The target is an acyl-CoA synthetase from Vibrio, possibly a single domain of it: MKKVTVLATALLLSSTAFASTQLNNSATSITTEGFATQEQAMNAGYTLMDEINQMTSSELAKKLPITAYTVSYNSVEVKDIEMHIEAFSKKRGEVQYRAVVDVDYQYESRDS

The starting design is a 66-residue minibinder: HHEERLELRRMFERHVRIAREQYAHLRRRAVYRGEDTEATREQIYQAYLAKLRRIYLDYLRRLAAL

In silico complex, binder last:
């Protein structure tokens, strides 16, 4: 039985009302180019995951979407990262593959 | 304050665009994780609305502070 827990989604947007600091949970995806084989796409996905996992908080702040006017640039943290391969086609009989990397992240803001 | 108001408007529009993209991402992620139930769709939608409300209120607060 797959545990469907909708509470996590609602709690991802919870910002506790402290005087000047707010914790934000967010999520995005980053895709690679298309490749002729699944192996090529997988390798590109691993490279992208490695790059993200090696980024400083400041680099993450520039890479990941942020919905805040004032961000603590040393507060950005990847909380989860996963990859899957997606097949797609632009022409009959021709299939390509790309990696989709899903990133869950947190950051602190002072907008409220 | 003319240029400051224009910049705030541009940031607001960017934040709304990001929020919509996050909503679309979470909906798609639920599908490929096998979690695309009515309850999950509702939770993702309500979280999206709450995020839009906060984005708008933050925008108004900053506009008023000019």
């Amino acid at each position: 039985m797959k545990k469907v827990t909708v509470l996590a989604t609602a709690l991802l947007l919870s910002s506790t009302a402290f005087a000047s600091t707010q914790l934000n949970n967010s999520a995005t995806s980053i895709t690679t180019e298309g490749f002729a084989t699944q192996e090529q796409a997988m390798n590109a996905g691993y490279t992208l995951m490695d790059e993200i996992n090696q980024m400083t908080s400041s680099e993450l702040a520039k890479k990941l979407p942020i919905t805040a006017y004032t961000v603590s640039y040393n507060s950005v943290e990847v909380k989860d990262i996963e990859m899957h391969i997606e097949a797609f086609s632009k022409k009959r009989g021709e299939v390509q593959y790309r990696a989709v990397v899903d990133v869950d992240y947190q950051y602190e803001s002072r907008d409220s | 304050h003319h240029e400051e108001r224009l910049e705030l408007r541009r940031m607001f529009e960017r934040h709304v665009r990001i929020a919509r993209e996050q909503y679309a991402h979470l909906r798609r992620r639920a599908v490929y994780r096998g979690e695309d139930t009515e309850a999950t769709r509702e939770q993702i939608y309500q979280a999206y609305l709450a995020k839009l409300r906060r984005i708008y209120l933050d925008y108004l607060r900053r506009l008023a502070a000019l």

The site combines target strands (Q22, N24 to S29, D80, E82, H84, D102 and D104) with loops at P65 to T70 and D111 to S112. Binder helix 1 runs from the loop around target Y69 across the strands to their acidic residues, while helix 2 meets target N24 and both loops. All structures and changes in binding described here are computed, and none has been checked by experiment.

Each variant is compared with the reference, the best design up to that point.

## Variant 1: Y32F

Y32F, in helix 1, leaves predicted affinity about the same. Phenylalanine still rests against target H84 but lacks the hydroxyl that hydrogen-bonds to target D102, which suggests that this bond adds little. The starting design remains the reference.

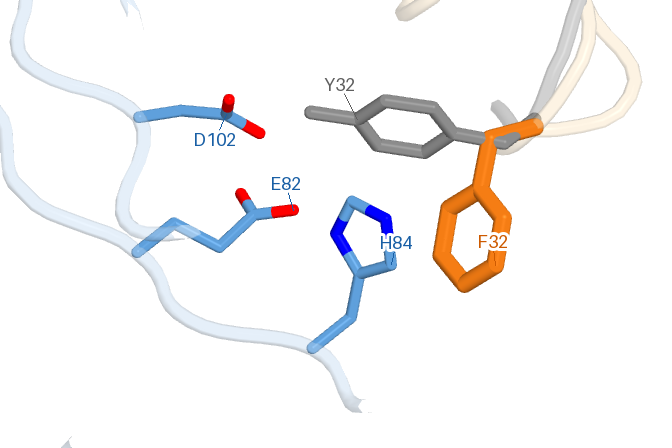
Y32F beside target E82, H84 and D102, with the old side chain gray, the new one orange and target residues blue. Dashes in these pictures mark polar contacts in a single prediction; the description keeps to bonds found in a majority of the models.

## Variant 2: Y59I

Predicted affinity falls with Y59I in helix 2, so tyrosine stays. Both side chains only graze target Y69, and binder D58 gains contact with that ring. These contacts do not explain the loss.

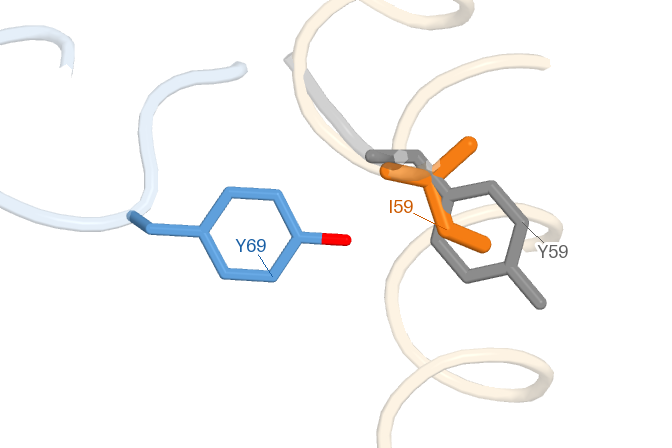
Y59I near target Y69.

## Variant 3: H15F

With H15F in helix 1, predicted affinity rises. Both rings lie against target T67, A68 and Y69, but the less polar phenylalanine may suit this loop better in the present design. Elsewhere, binder D58 meets target Y69 and binder K51 leaves target T67. This variant becomes the reference.

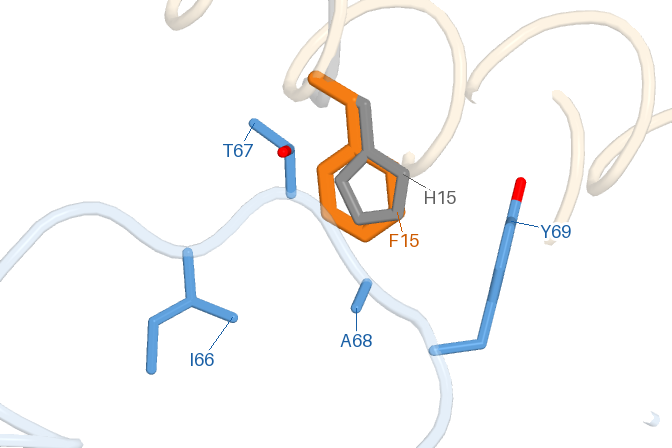
H15F at the target loop from I66 to Y69.

## Variant 4: F12Y

The helix 1 replacement F12Y makes little difference to predicted affinity and is not kept. Either ring only brushes target Y69, and the added hydroxyl finds no steady partner on the target.

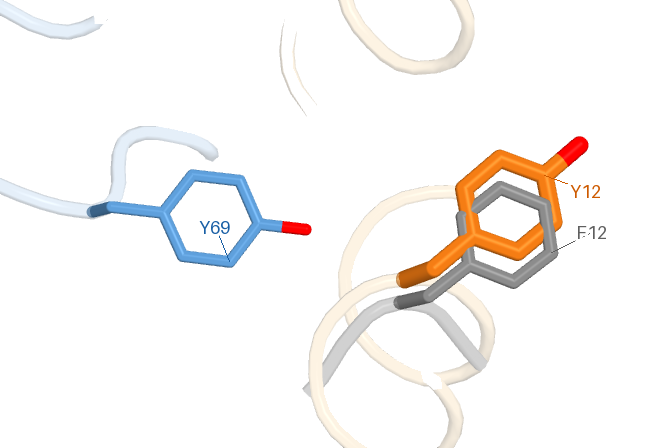
F12Y shown with target Y69.

## Variant 5: H25F

Predicted affinity holds steady with H25F in helix 1. Phenylalanine covers target A27, T28, S29 and D102 as histidine does, but gives up the hydrogen bond to the T28 backbone. Ring packing may therefore matter more here than that bond. The reference keeps histidine.

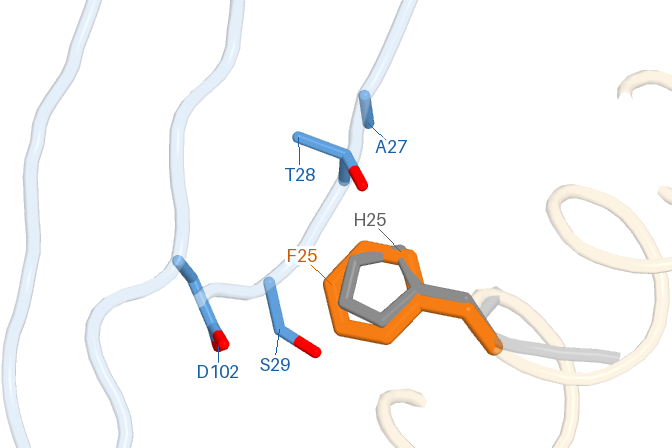
H25F among target A27, T28, S29 and D102, with the old binder laid onto the new pose.

## Variant 6: F15S

F15S makes predicted affinity fall sharply. Serine touches target T67 and hydrogen-bonds to its backbone, but loses the ring's contacts with target A68 and Y69. Hydrogen bonds also appear from the binder backbone at L8 and F12 to target Y69, and from binder R14 to the target I66 backbone. They apparently cannot make up for the lost packing, and F15 stays.

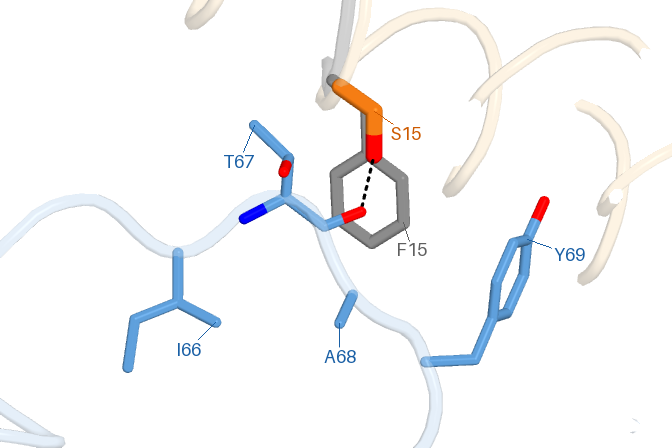
F15S alongside target I66, T67, A68 and Y69.

## Variant 7: Y32N

With Y32N, predicted affinity barely moves. Tyrosine leans on target H84 in the reference, whereas the shorter asparagine hardly reaches it, so the ring seems dispensable. The replacement is not carried forward.

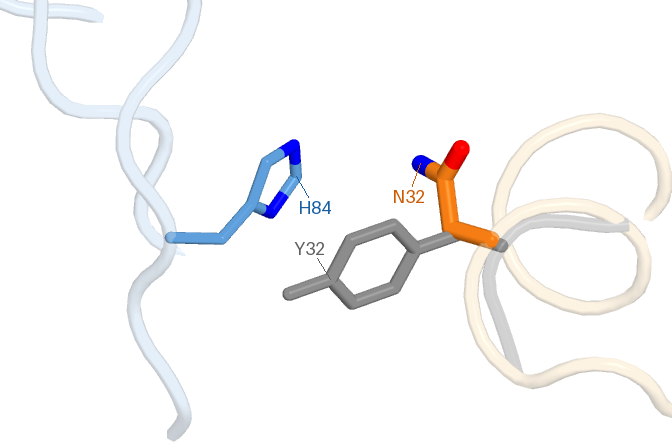
Y32N next to target H84.

## Variant 8: F15W

A large fall in predicted affinity follows F15W, and the reference stands. Tryptophan touches target T67, A68 and Y69 just as phenylalanine does, so the contacts alone give no reason. Its larger double ring may fit poorly against the loop.

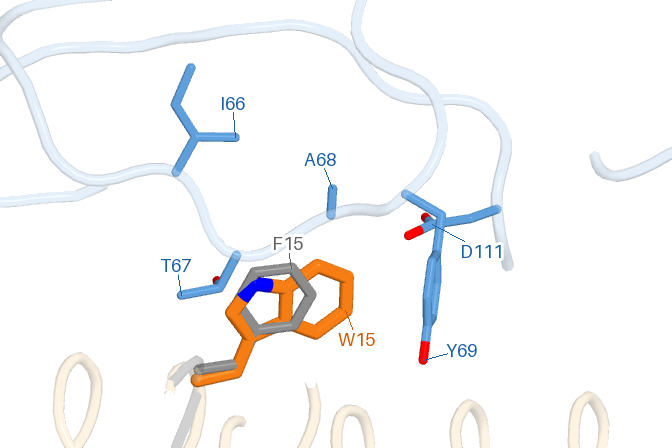
F15W with target I66 to Y69 and D111.

## Variant 9: R62H

Predicted affinity rises with R62H in helix 2. Arginine lies against target Y69 in the reference; histidine keeps that contact and adds a hydrogen bond to target D111. A shorter, less flexible side chain may engage both loops more readily. H62 joins F15 in the new reference.

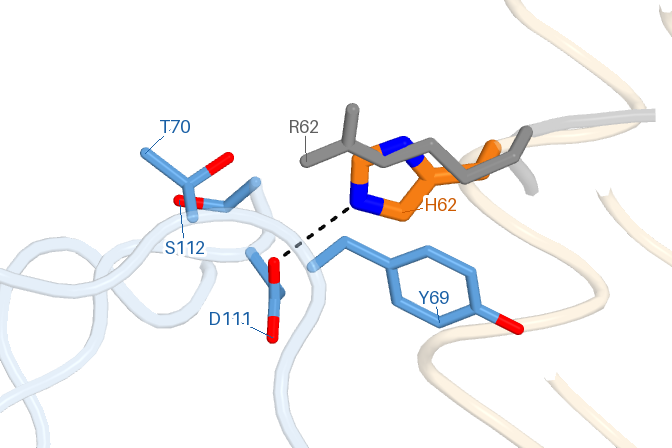
R62H near target Y69, T70, D111 and S112.

## Variant 10: R54Q

R54Q, in helix 2, leaves predicted affinity essentially unchanged. Arginine packs against and hydrogen-bonds to target Q22, while glutamine bonds to target Q22 and N24. Binder K51 loses its bond to target S26. A neutral polar side chain appears adequate at position 54, though the reference retains arginine.

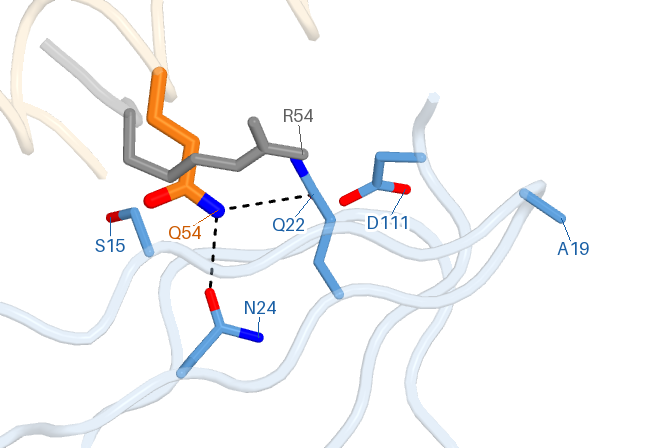
R54Q with target residues including Q22, N24 and D111.

## Variant 11: R54A

With R54A, predicted affinity falls. Alanine gives up arginine's hold on target Q22 and makes no lasting contact of its own, and binder H62 loses its hydrogen bond to target D111. Either loss could contribute. R54 stays.

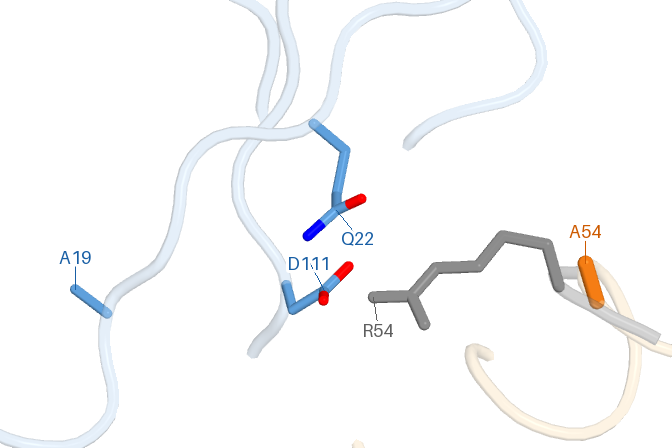
R54A shown with target A19, Q22 and D111.

## Variant 12: Q22E

The replacement Q22E in binder helix 1 brings a rise in predicted affinity. Glutamine hydrogen-bonds to target S26 and touches A27; glutamate sits against both without that bond. Binder K51 gains a hydrogen bond to the target N25 backbone, while binder R29 loses contact with target D102 and binder R54 loses its bond to target Q22. Glutamate might help orient K51, but the contacts do not settle the cause. The reference now carries F15, E22 and H62.

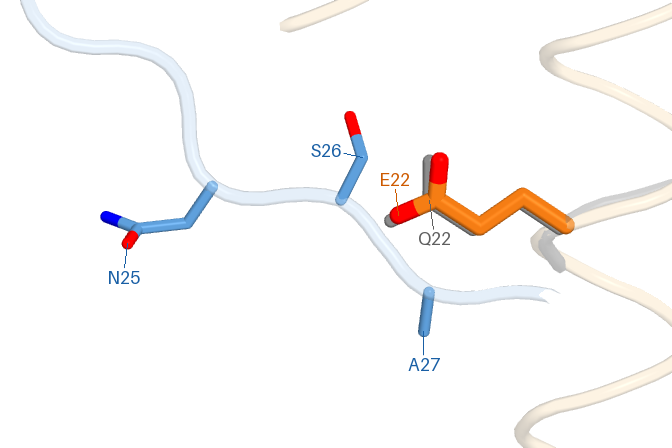
Binder Q22E beside target N25, S26 and A27.

## Variant 13: F15H

F15H restores the starting residue, and predicted affinity stays about level. Histidine keeps target T67, A68 and Y69 but loses phenylalanine's contact with I66. Given the earlier result for H15F, phenylalanine's advantage may depend on the rest of the binder, which now includes E22 and H62. F15 is retained.

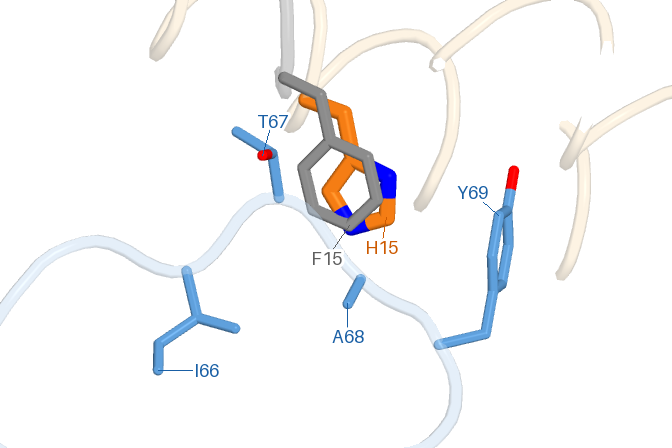
F15H at target I66, T67, A68 and Y69.

## Variant 14: E22G

Predicted affinity falls with E22G, so glutamate remains. Its packing against target S26 and A27 shrinks to a faint touch on A27, and binder Y32 loses its bond to target D102. Besides leaving a gap, glycine may make helix 1 less stable.

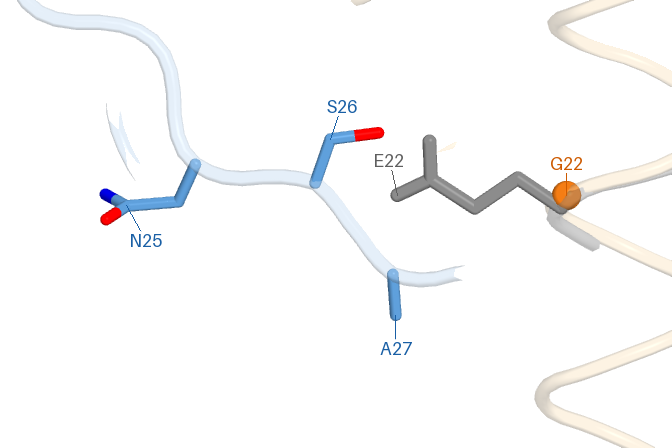
E22G near target N25, S26 and A27.

## Variant 15: R54Q with E22 present

Made in the current reference, R54Q has no clear effect on predicted affinity. Arginine here hydrogen-bonds to target N24 and T67, while glutamine only skims target Q22. Those bonds therefore seem inessential, and direct contacts do not fully explain why glutamine is tolerated when alanine is not. The reference is unchanged.

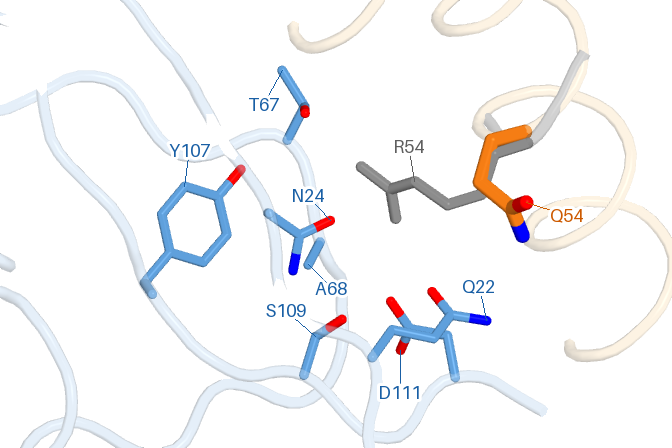
R54Q amid target residues including Q22, N24 and T67.

## Variant 16: E22W

With E22W, predicted affinity falls steeply, and the replacement is dropped. Tryptophan still meets target S26 and A27, but contacts disappear along helix 1: binder F15 leaves target I66, binder L26 leaves target A27, and binder H25 loses its bond to the target T28 backbone. The bulky ring plausibly keeps the helix from seating closely.

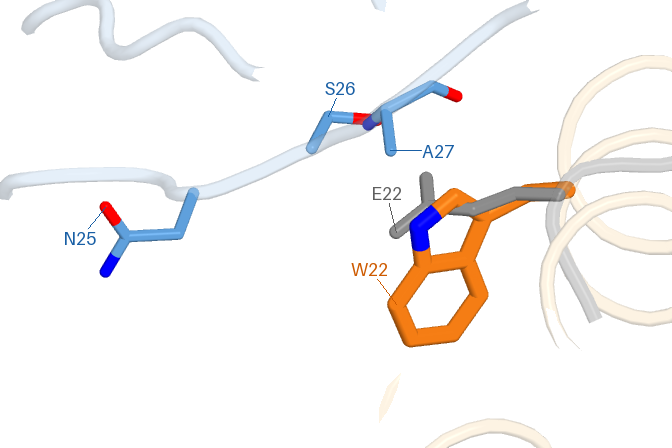
E22W alongside target N25, S26 and A27.

## The final design and what the target wants

The best design carries H15F, Q22E and R62H: HHEERLELRRMFERFVRIAREEYAHLRRRAVYRGEDTEATREQIYQAYLAKLRRIYLDYLRHLAAL

Its predicted affinity is far above that of the start, and its interface is modeled with confidence.

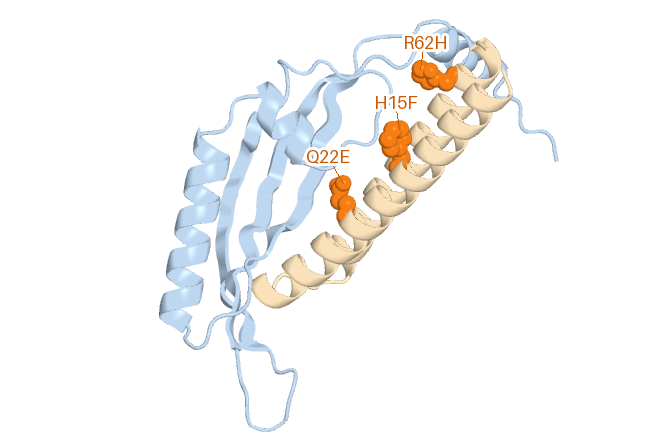
The whole final complex, with the target pale blue, the binder pale orange and the side chains that differ from the start as orange spheres.

At the target loop from P65 to Y69, the predictions favor a largely nonpolar binder surface, supplied here by L8, M11, F15, I18 and I55. Of these, only position 15 is varied, and it calls for a single ring. Phenylalanine is the safest choice, histidine matches it in the final background, and serine and tryptophan both lower predicted affinity greatly. Nearby, the predictions prefer histidine at binder position 62, spanning target Y69 and D111, and tyrosine over isoleucine at 59.

Along the strands, they favor glutamate at binder position 22 against target S26 and A27, and a long polar side chain, arginine or glutamine, at 54. Glycine and especially tryptophan at 22 are best avoided, as is alanine at 54. Binder position 25 accepts histidine or phenylalanine, and positions 12 and 32 tolerate the replacements tried. Binder R29 and R33 form salt bridges with target D104 and E82, although no variant tests their contribution. Overall, the predictions favor side chains sized to fit at 15 and 22, while a hydrogen bond gained or lost is by itself a poor guide.